Designing a minibinder against a Gilliamella DUF2528 protein

The target is a DUF2528 family protein from Gilliamella, or possibly one domain of it. Its binding site combines aromatic residues on strands, one face of a helix and loops carrying acidic side chains.

Target sequence: MSKKTYELNWYGSFFITIQLDHEKDIEQIFKEMNEYWGGCEDRLRKYNDNITYVGLKLIAERAFYLIVQDLTSVEELRSKIKDEEGFWDIDEKQGIKIIDYYWSGLDDFGITITEVGND

Starting binder, 75 residues: SLREELLALARKAAKNDKELKAVAREAFEKVPKTVQEAKEIGEDLFKILKEKGGSMEGYFIVFDLYHEAKEALLQ

The binder meets this site with its third and fourth helices, and every mutation is in the binder. All structures and mutation effects are inferred from computer predictions, not measured.

1. How does tyrosine 66 to valine fare against the starting design? Result: It is predicted to fare better and is kept. On helix 4, valine gives up a hydrogen bond to the backbone of target Leu106 but still packs against that residue, while binder Phe46 gains contact with target Trp103. A compact nonpolar group seems sufficient here.

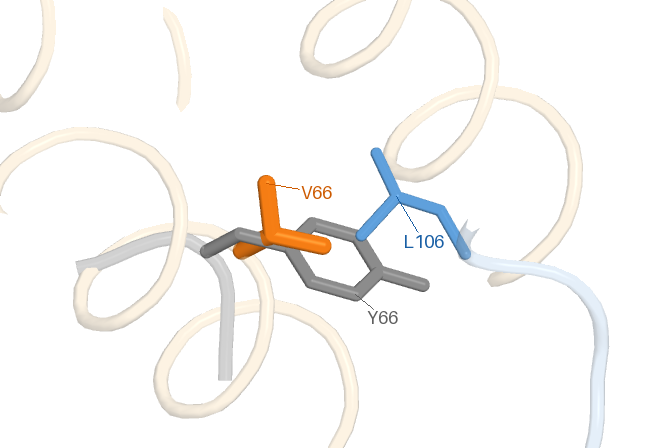
Tyrosine 66 to valine beside target Leu106, with the old side chain gray, the new one orange and target residues blue. The close-ups each come from a single predicted structure, whose polar contacts are dashed; the text counts only contacts that most of the models share.

2. Is binding gained or reduced with phenylalanine 46 to tyrosine? Result: Predicted binding is reduced. This helix 3 ring still meets target Val68 and Leu106 but loses Trp103, and binder Phe63 loses target Leu106. The added hydroxyl probably suits these nonpolar surroundings poorly.

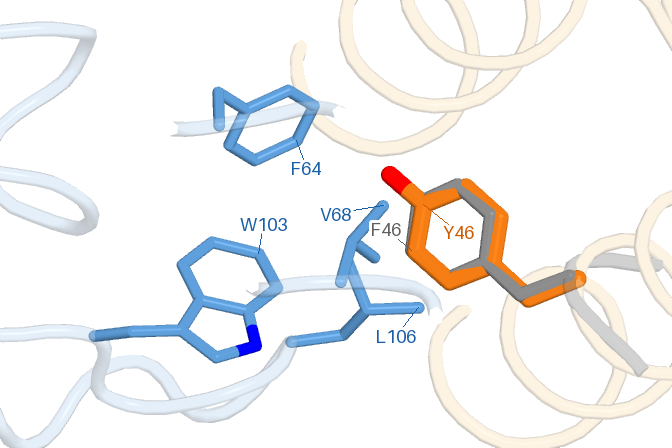
Phenylalanine 46 to tyrosine among target Phe64, Val68, Trp103 and Leu106.

3. How does binding shift, if at all, with glutamate 43 to leucine? Result: It shifts upward in the model, and the mutation is kept. The helix 3 glutamate sits near the like charge of target Asp107, whereas leucine packs against target Leu106. Trading repulsion for hydrophobic contact apparently outweighs the loss, in this model, of binder Lys50's salt bridge to target Asp70.

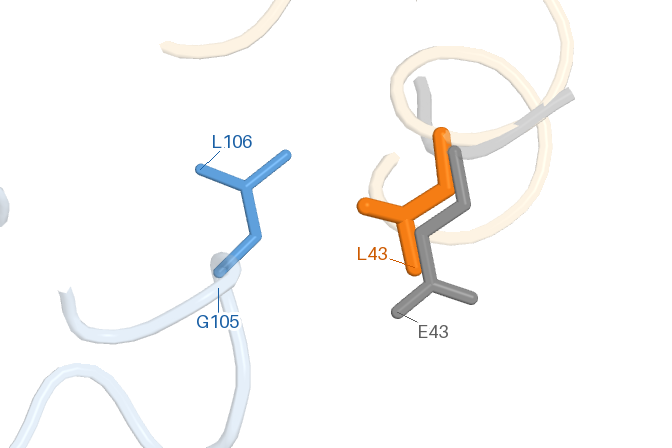
Glutamate 43 to leucine beside target Gly105 and Leu106.

4. Could serine 55 to valine give a tighter hold? Result: No, the predicted hold stays similar, so serine remains. This loop serine only grazes target Tyr65, and valine finds no lasting partner. New contacts elsewhere, including binder Phe46 with target Phe64, bring no clear benefit.

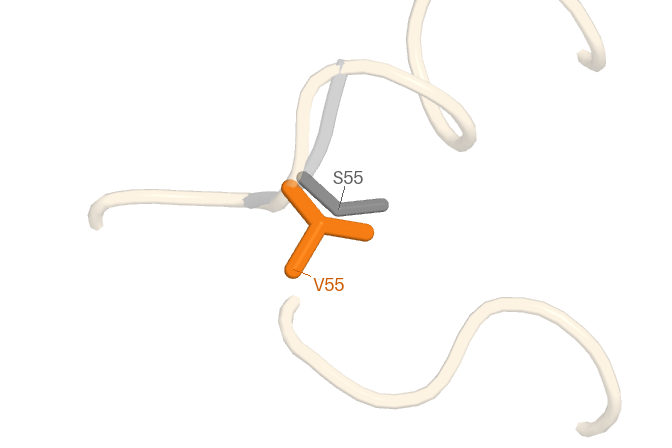
Serine 55 to valine, with no target residue close enough to be drawn.

5. How does methionine 56 to glutamine compare with the best design so far? Result: It is predicted to fare better and is carried forward. On helix 4, glutamine keeps methionine's packing against target Arg62 and Tyr65, reaches Glu61 and hydrogen-bonds to Arg62. Binder Phe63 also picks up target Phe14. A long, neutral amide seems well matched to these charged neighbors.

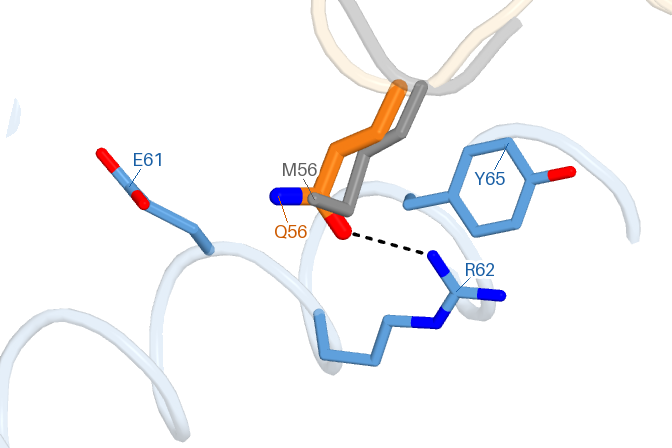
Methionine 56 to glutamine beside target Glu61, Arg62 and Tyr65.

6. Is binding gained or reduced with phenylalanine 46 to leucine? Result: Predicted binding is greatly reduced. Of target Val68, Trp103 and Leu106, leucine reaches only Val68, and binder Lys39 also loses target Leu106. Spanning this patch seems to take a full, nonpolar ring.

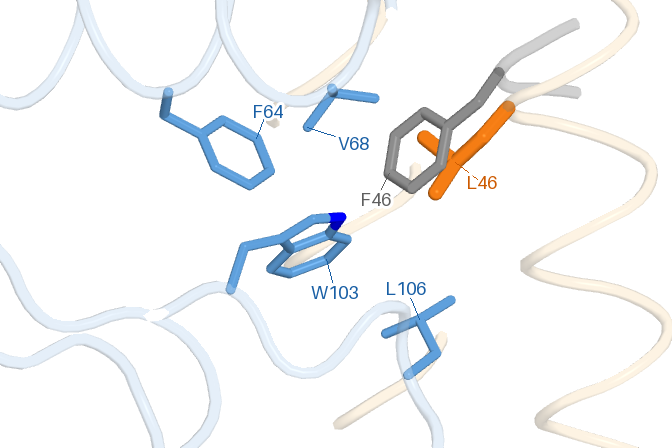
Phenylalanine 46 to leucine among target Phe64, Val68, Trp103 and Leu106.

7. Which way, if any, does aspartate 64 to asparagine move binding? Result: The prediction shifts downward. Both helix 4 side chains hydrogen-bond to target Tyr11, so the contacts leave this unexplained. A charged carboxylate may simply be the better acceptor.

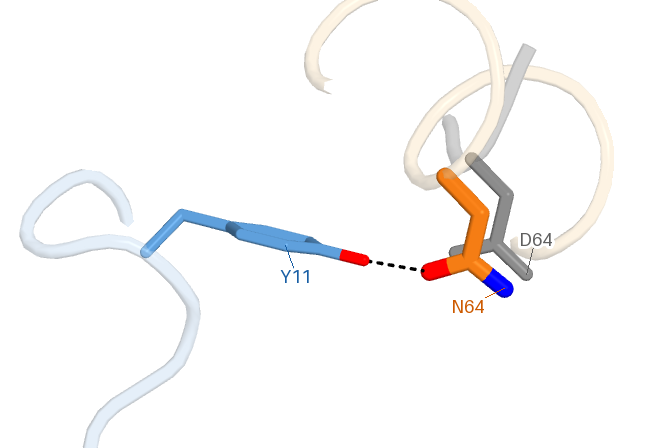
Aspartate 64 to asparagine beside target Tyr11.

8. Could glutamine 56 to asparagine tighten the hold? Result: No, the modelled hold is much looser. Asparagine preserves the hydrogen bond to target Arg62 and the packing on Arg62 and Tyr65, but loses Glu61. It is one carbon shorter, suggesting that reach matters as well as the amide.

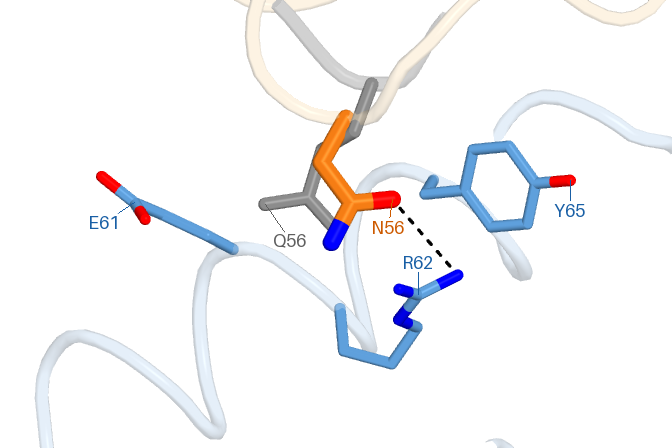
Glutamine 56 to asparagine beside target Glu61, Arg62 and Tyr65.

9. How does lysine 70 to histidine fare? Result: It is predicted to fare far worse. This helix 4 position exchanges a salt bridge with target Asp108 for packing and a hydrogen bond with Tyr11. The binder shifts, its Phe46 leaving target Val68 and Trp103 for Trp10. That displacement may cost more than the salt bridge itself.

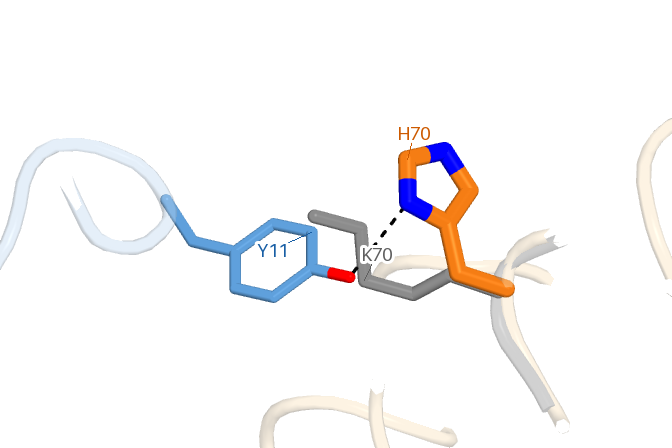
Lysine 70 to histidine beside target Tyr11, with the old binder laid onto the new pose.

10. Is binding gained or reduced with lysine 50 to alanine? Result: It is reduced in the prediction. In the best design so far, this helix 3 lysine packs against target Gln69, hydrogen-bonds to its backbone and forms a salt bridge with Asp70. Alanine, short and uncharged, sustains none of these.

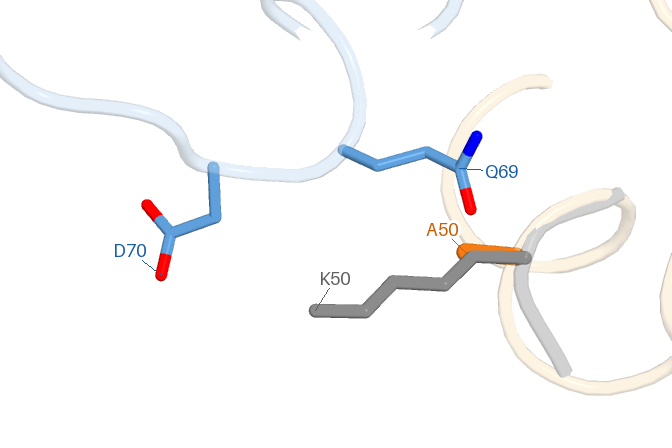
Lysine 50 to alanine near target Gln69 and Asp70.

11. How does binding shift, if at all, with lysine 50 to histidine? Result: Computed binding shifts sharply downward. Histidine touches target Gln69 but makes neither polar bond. Binder Phe46 and Phe63 also lose target Leu106, while binder Val66 and His67 gain target Phe109. This wider disturbance may explain why histidine costs more than alanine.

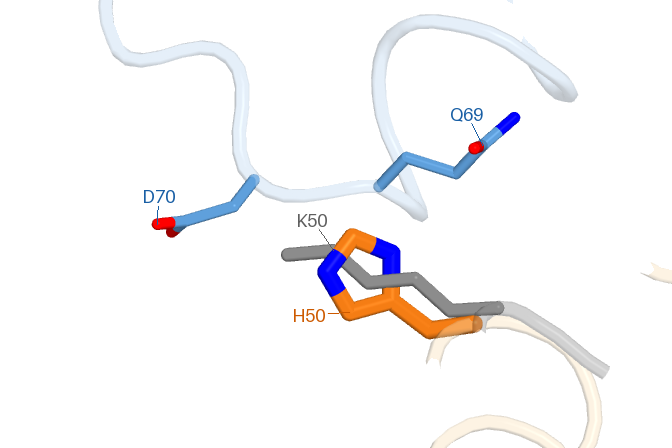
Lysine 50 to histidine near target Gln69 and Asp70.

12. Could leucine 43 to tyrosine give a tighter hold? Result: No, the expected hold is far looser. Tyrosine still packs against target Leu106, and both it and binder Lys70 gain hydrogen bonds to that residue's backbone. These contacts do not account for the drop, though the bulkier ring may fit awkwardly against the loop.

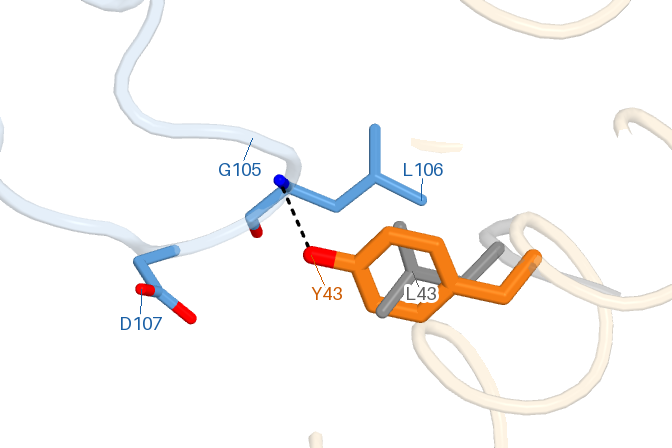
Leucine 43 to tyrosine beside target Gly105, Leu106 and Asp107.

13. How does lysine 70 to arginine compare with the best design so far? Result: They are predicted to fare about equally, and lysine stays. Arginine replaces the salt bridge to target Asp108 with packing on Phe109 and a hydrogen bond to its backbone. The bridge thus looks replaceable, at least by another long, positive side chain.

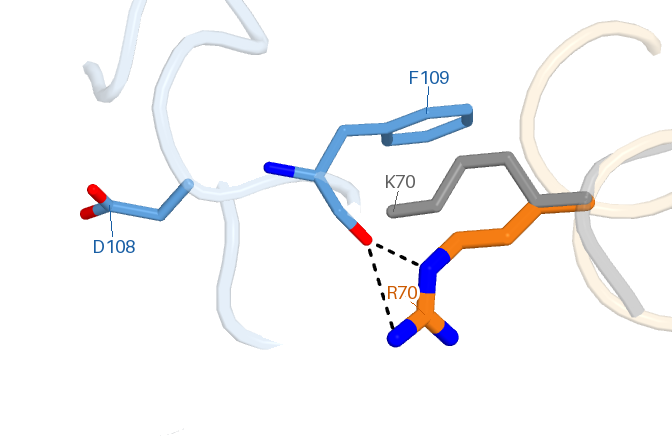
Lysine 70 to arginine near target Asp108 and Phe109.

14. Is binding gained or reduced with glycine 42 to glutamine? Result: Modelled binding is reduced. The helix 3 glycine skims target Leu106, while glutamine only brushes Trp103. Despite new contacts elsewhere, binder Lys39, Leu43 and Phe46 all lose target Leu106. Glycine probably leaves room for that leucine to settle.

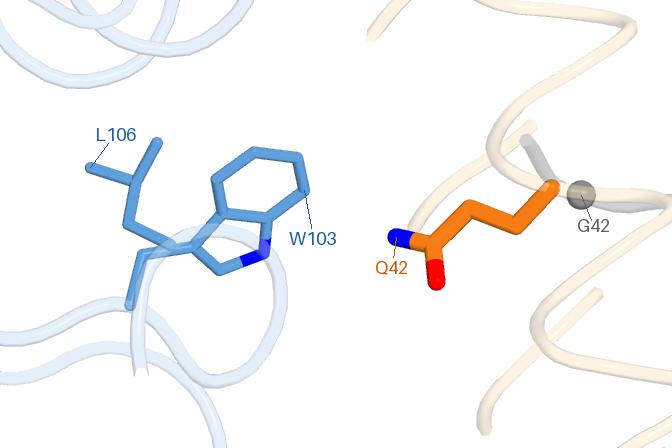
Glycine 42 to glutamine near target Trp103 and Leu106.

15. Does phenylalanine 63 to leucine shift binding? Result: It makes no clear shift in the prediction, so phenylalanine stays. On helix 4, leucine retains target Trp10, Tyr11, Phe64 and Trp103 but drops Ser13, Phe14 and Leu106. Binder Phe46 trades target Leu106 for Phe64. Hydrophobic filling seems to matter more here than aromaticity.

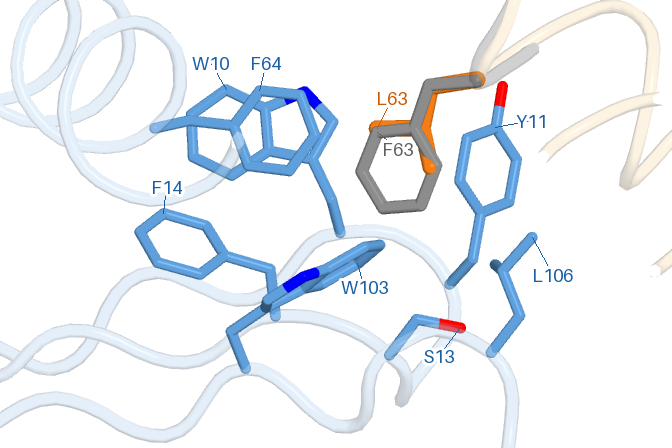
Phenylalanine 63 to leucine among target Trp10, Tyr11, Ser13, Phe14, Phe64, Trp103 and Leu106.

16. Could glycine 54 to leucine tighten the hold? Result: No, the predicted hold is much looser. Either loop residue makes only glancing contact with target Tyr65, but with leucine, binder Gln56 loses target Glu61. The turn into helix 4 may need backbone angles that glycine adopts most easily.

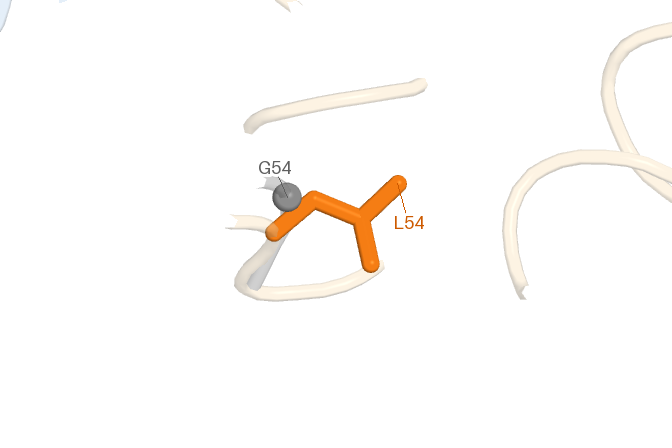
Glycine 54 to leucine, with no target residue near enough to be drawn.

17. How does glutamine 56 to arginine fare? Result: It is predicted to fare far worse. Arginine still packs against target Arg62 and Tyr65, but loses Glu61 and the hydrogen bond. Its positive charge lies close to target Arg43 and Arg62, so repulsion is a likely cause.

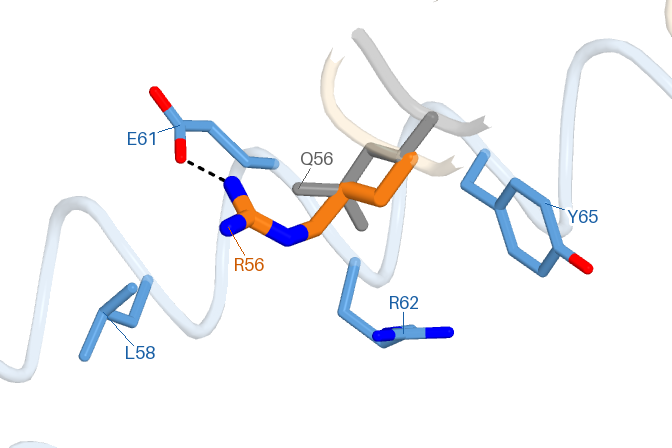
Glutamine 56 to arginine near target Leu58, Glu61, Arg62 and Tyr65.

18. Is binding gained or reduced with histidine 67 to valine? Result: Neither, as predicted binding is about unchanged, and histidine stays. On helix 4, valine keeps the packing against target Tyr11 without the hydrogen bond to Ser13, suggesting that bond is dispensable. Binder Val66 gains target Phe109, while binder Phe46 loses target Leu106.

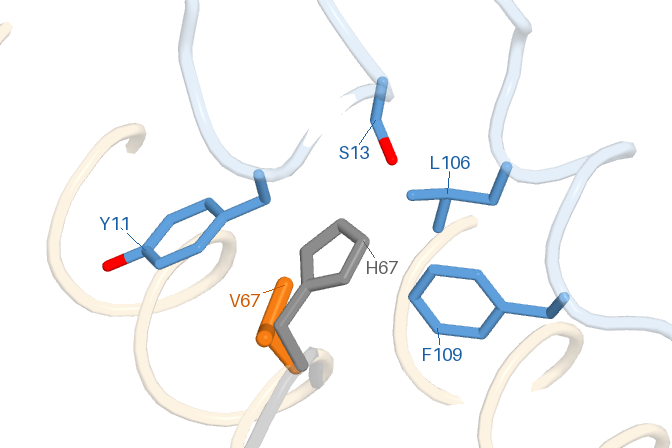
Histidine 67 to valine near target Tyr11, Ser13, Leu106 and Phe109.

The best design overall is design 5, combining tyrosine 66 to valine, glutamate 43 to leucine and methionine 56 to glutamine. It is predicted to bind far better than the start, with a confidently modelled interface.

Final sequence: SLREELLALARKAAKNDKELKAVAREAFEKVPKTVQEAKEIGLDLFKILKEKGGSQEGYFIVFDLVHEAKEALLQ

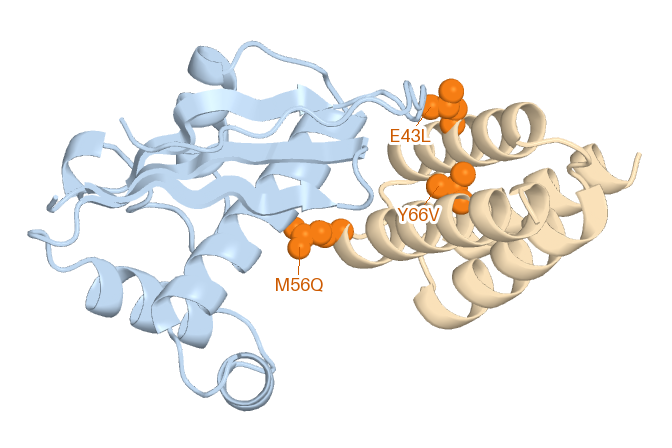
The whole final complex, with the target pale blue, the binder pale orange and side chains that differ from the start as orange spheres.

What does this target want from a binder? The predictions favor a hydrophobic center, with binder Phe46 spanning target Val68, Trp103 and Leu106, binder Leu43 and Val66 against that same leucine, and phenylalanine or leucine at binder position 63 among the target's aromatic rings. Binder Tyr59 and Phe60 also pack against the target helix, though neither is varied. Around this center, the favored binder residues are Gln56 for target Glu61 and Arg62, Lys50 for target Gln69 and Asp70, Asp64 for target Tyr11, and lysine or arginine at position 70. Binder positions 55 and 67 tolerate valine.

The predictions argue against like charges at binder positions 43 and 56, a shorter amide at 56, tyrosine at 43 or 46, leucine at 46, histidine at 50 or 70, and bulky replacements for Gly42 and Gly54. They also discourage adding hydrogen bonds at the expense of fit.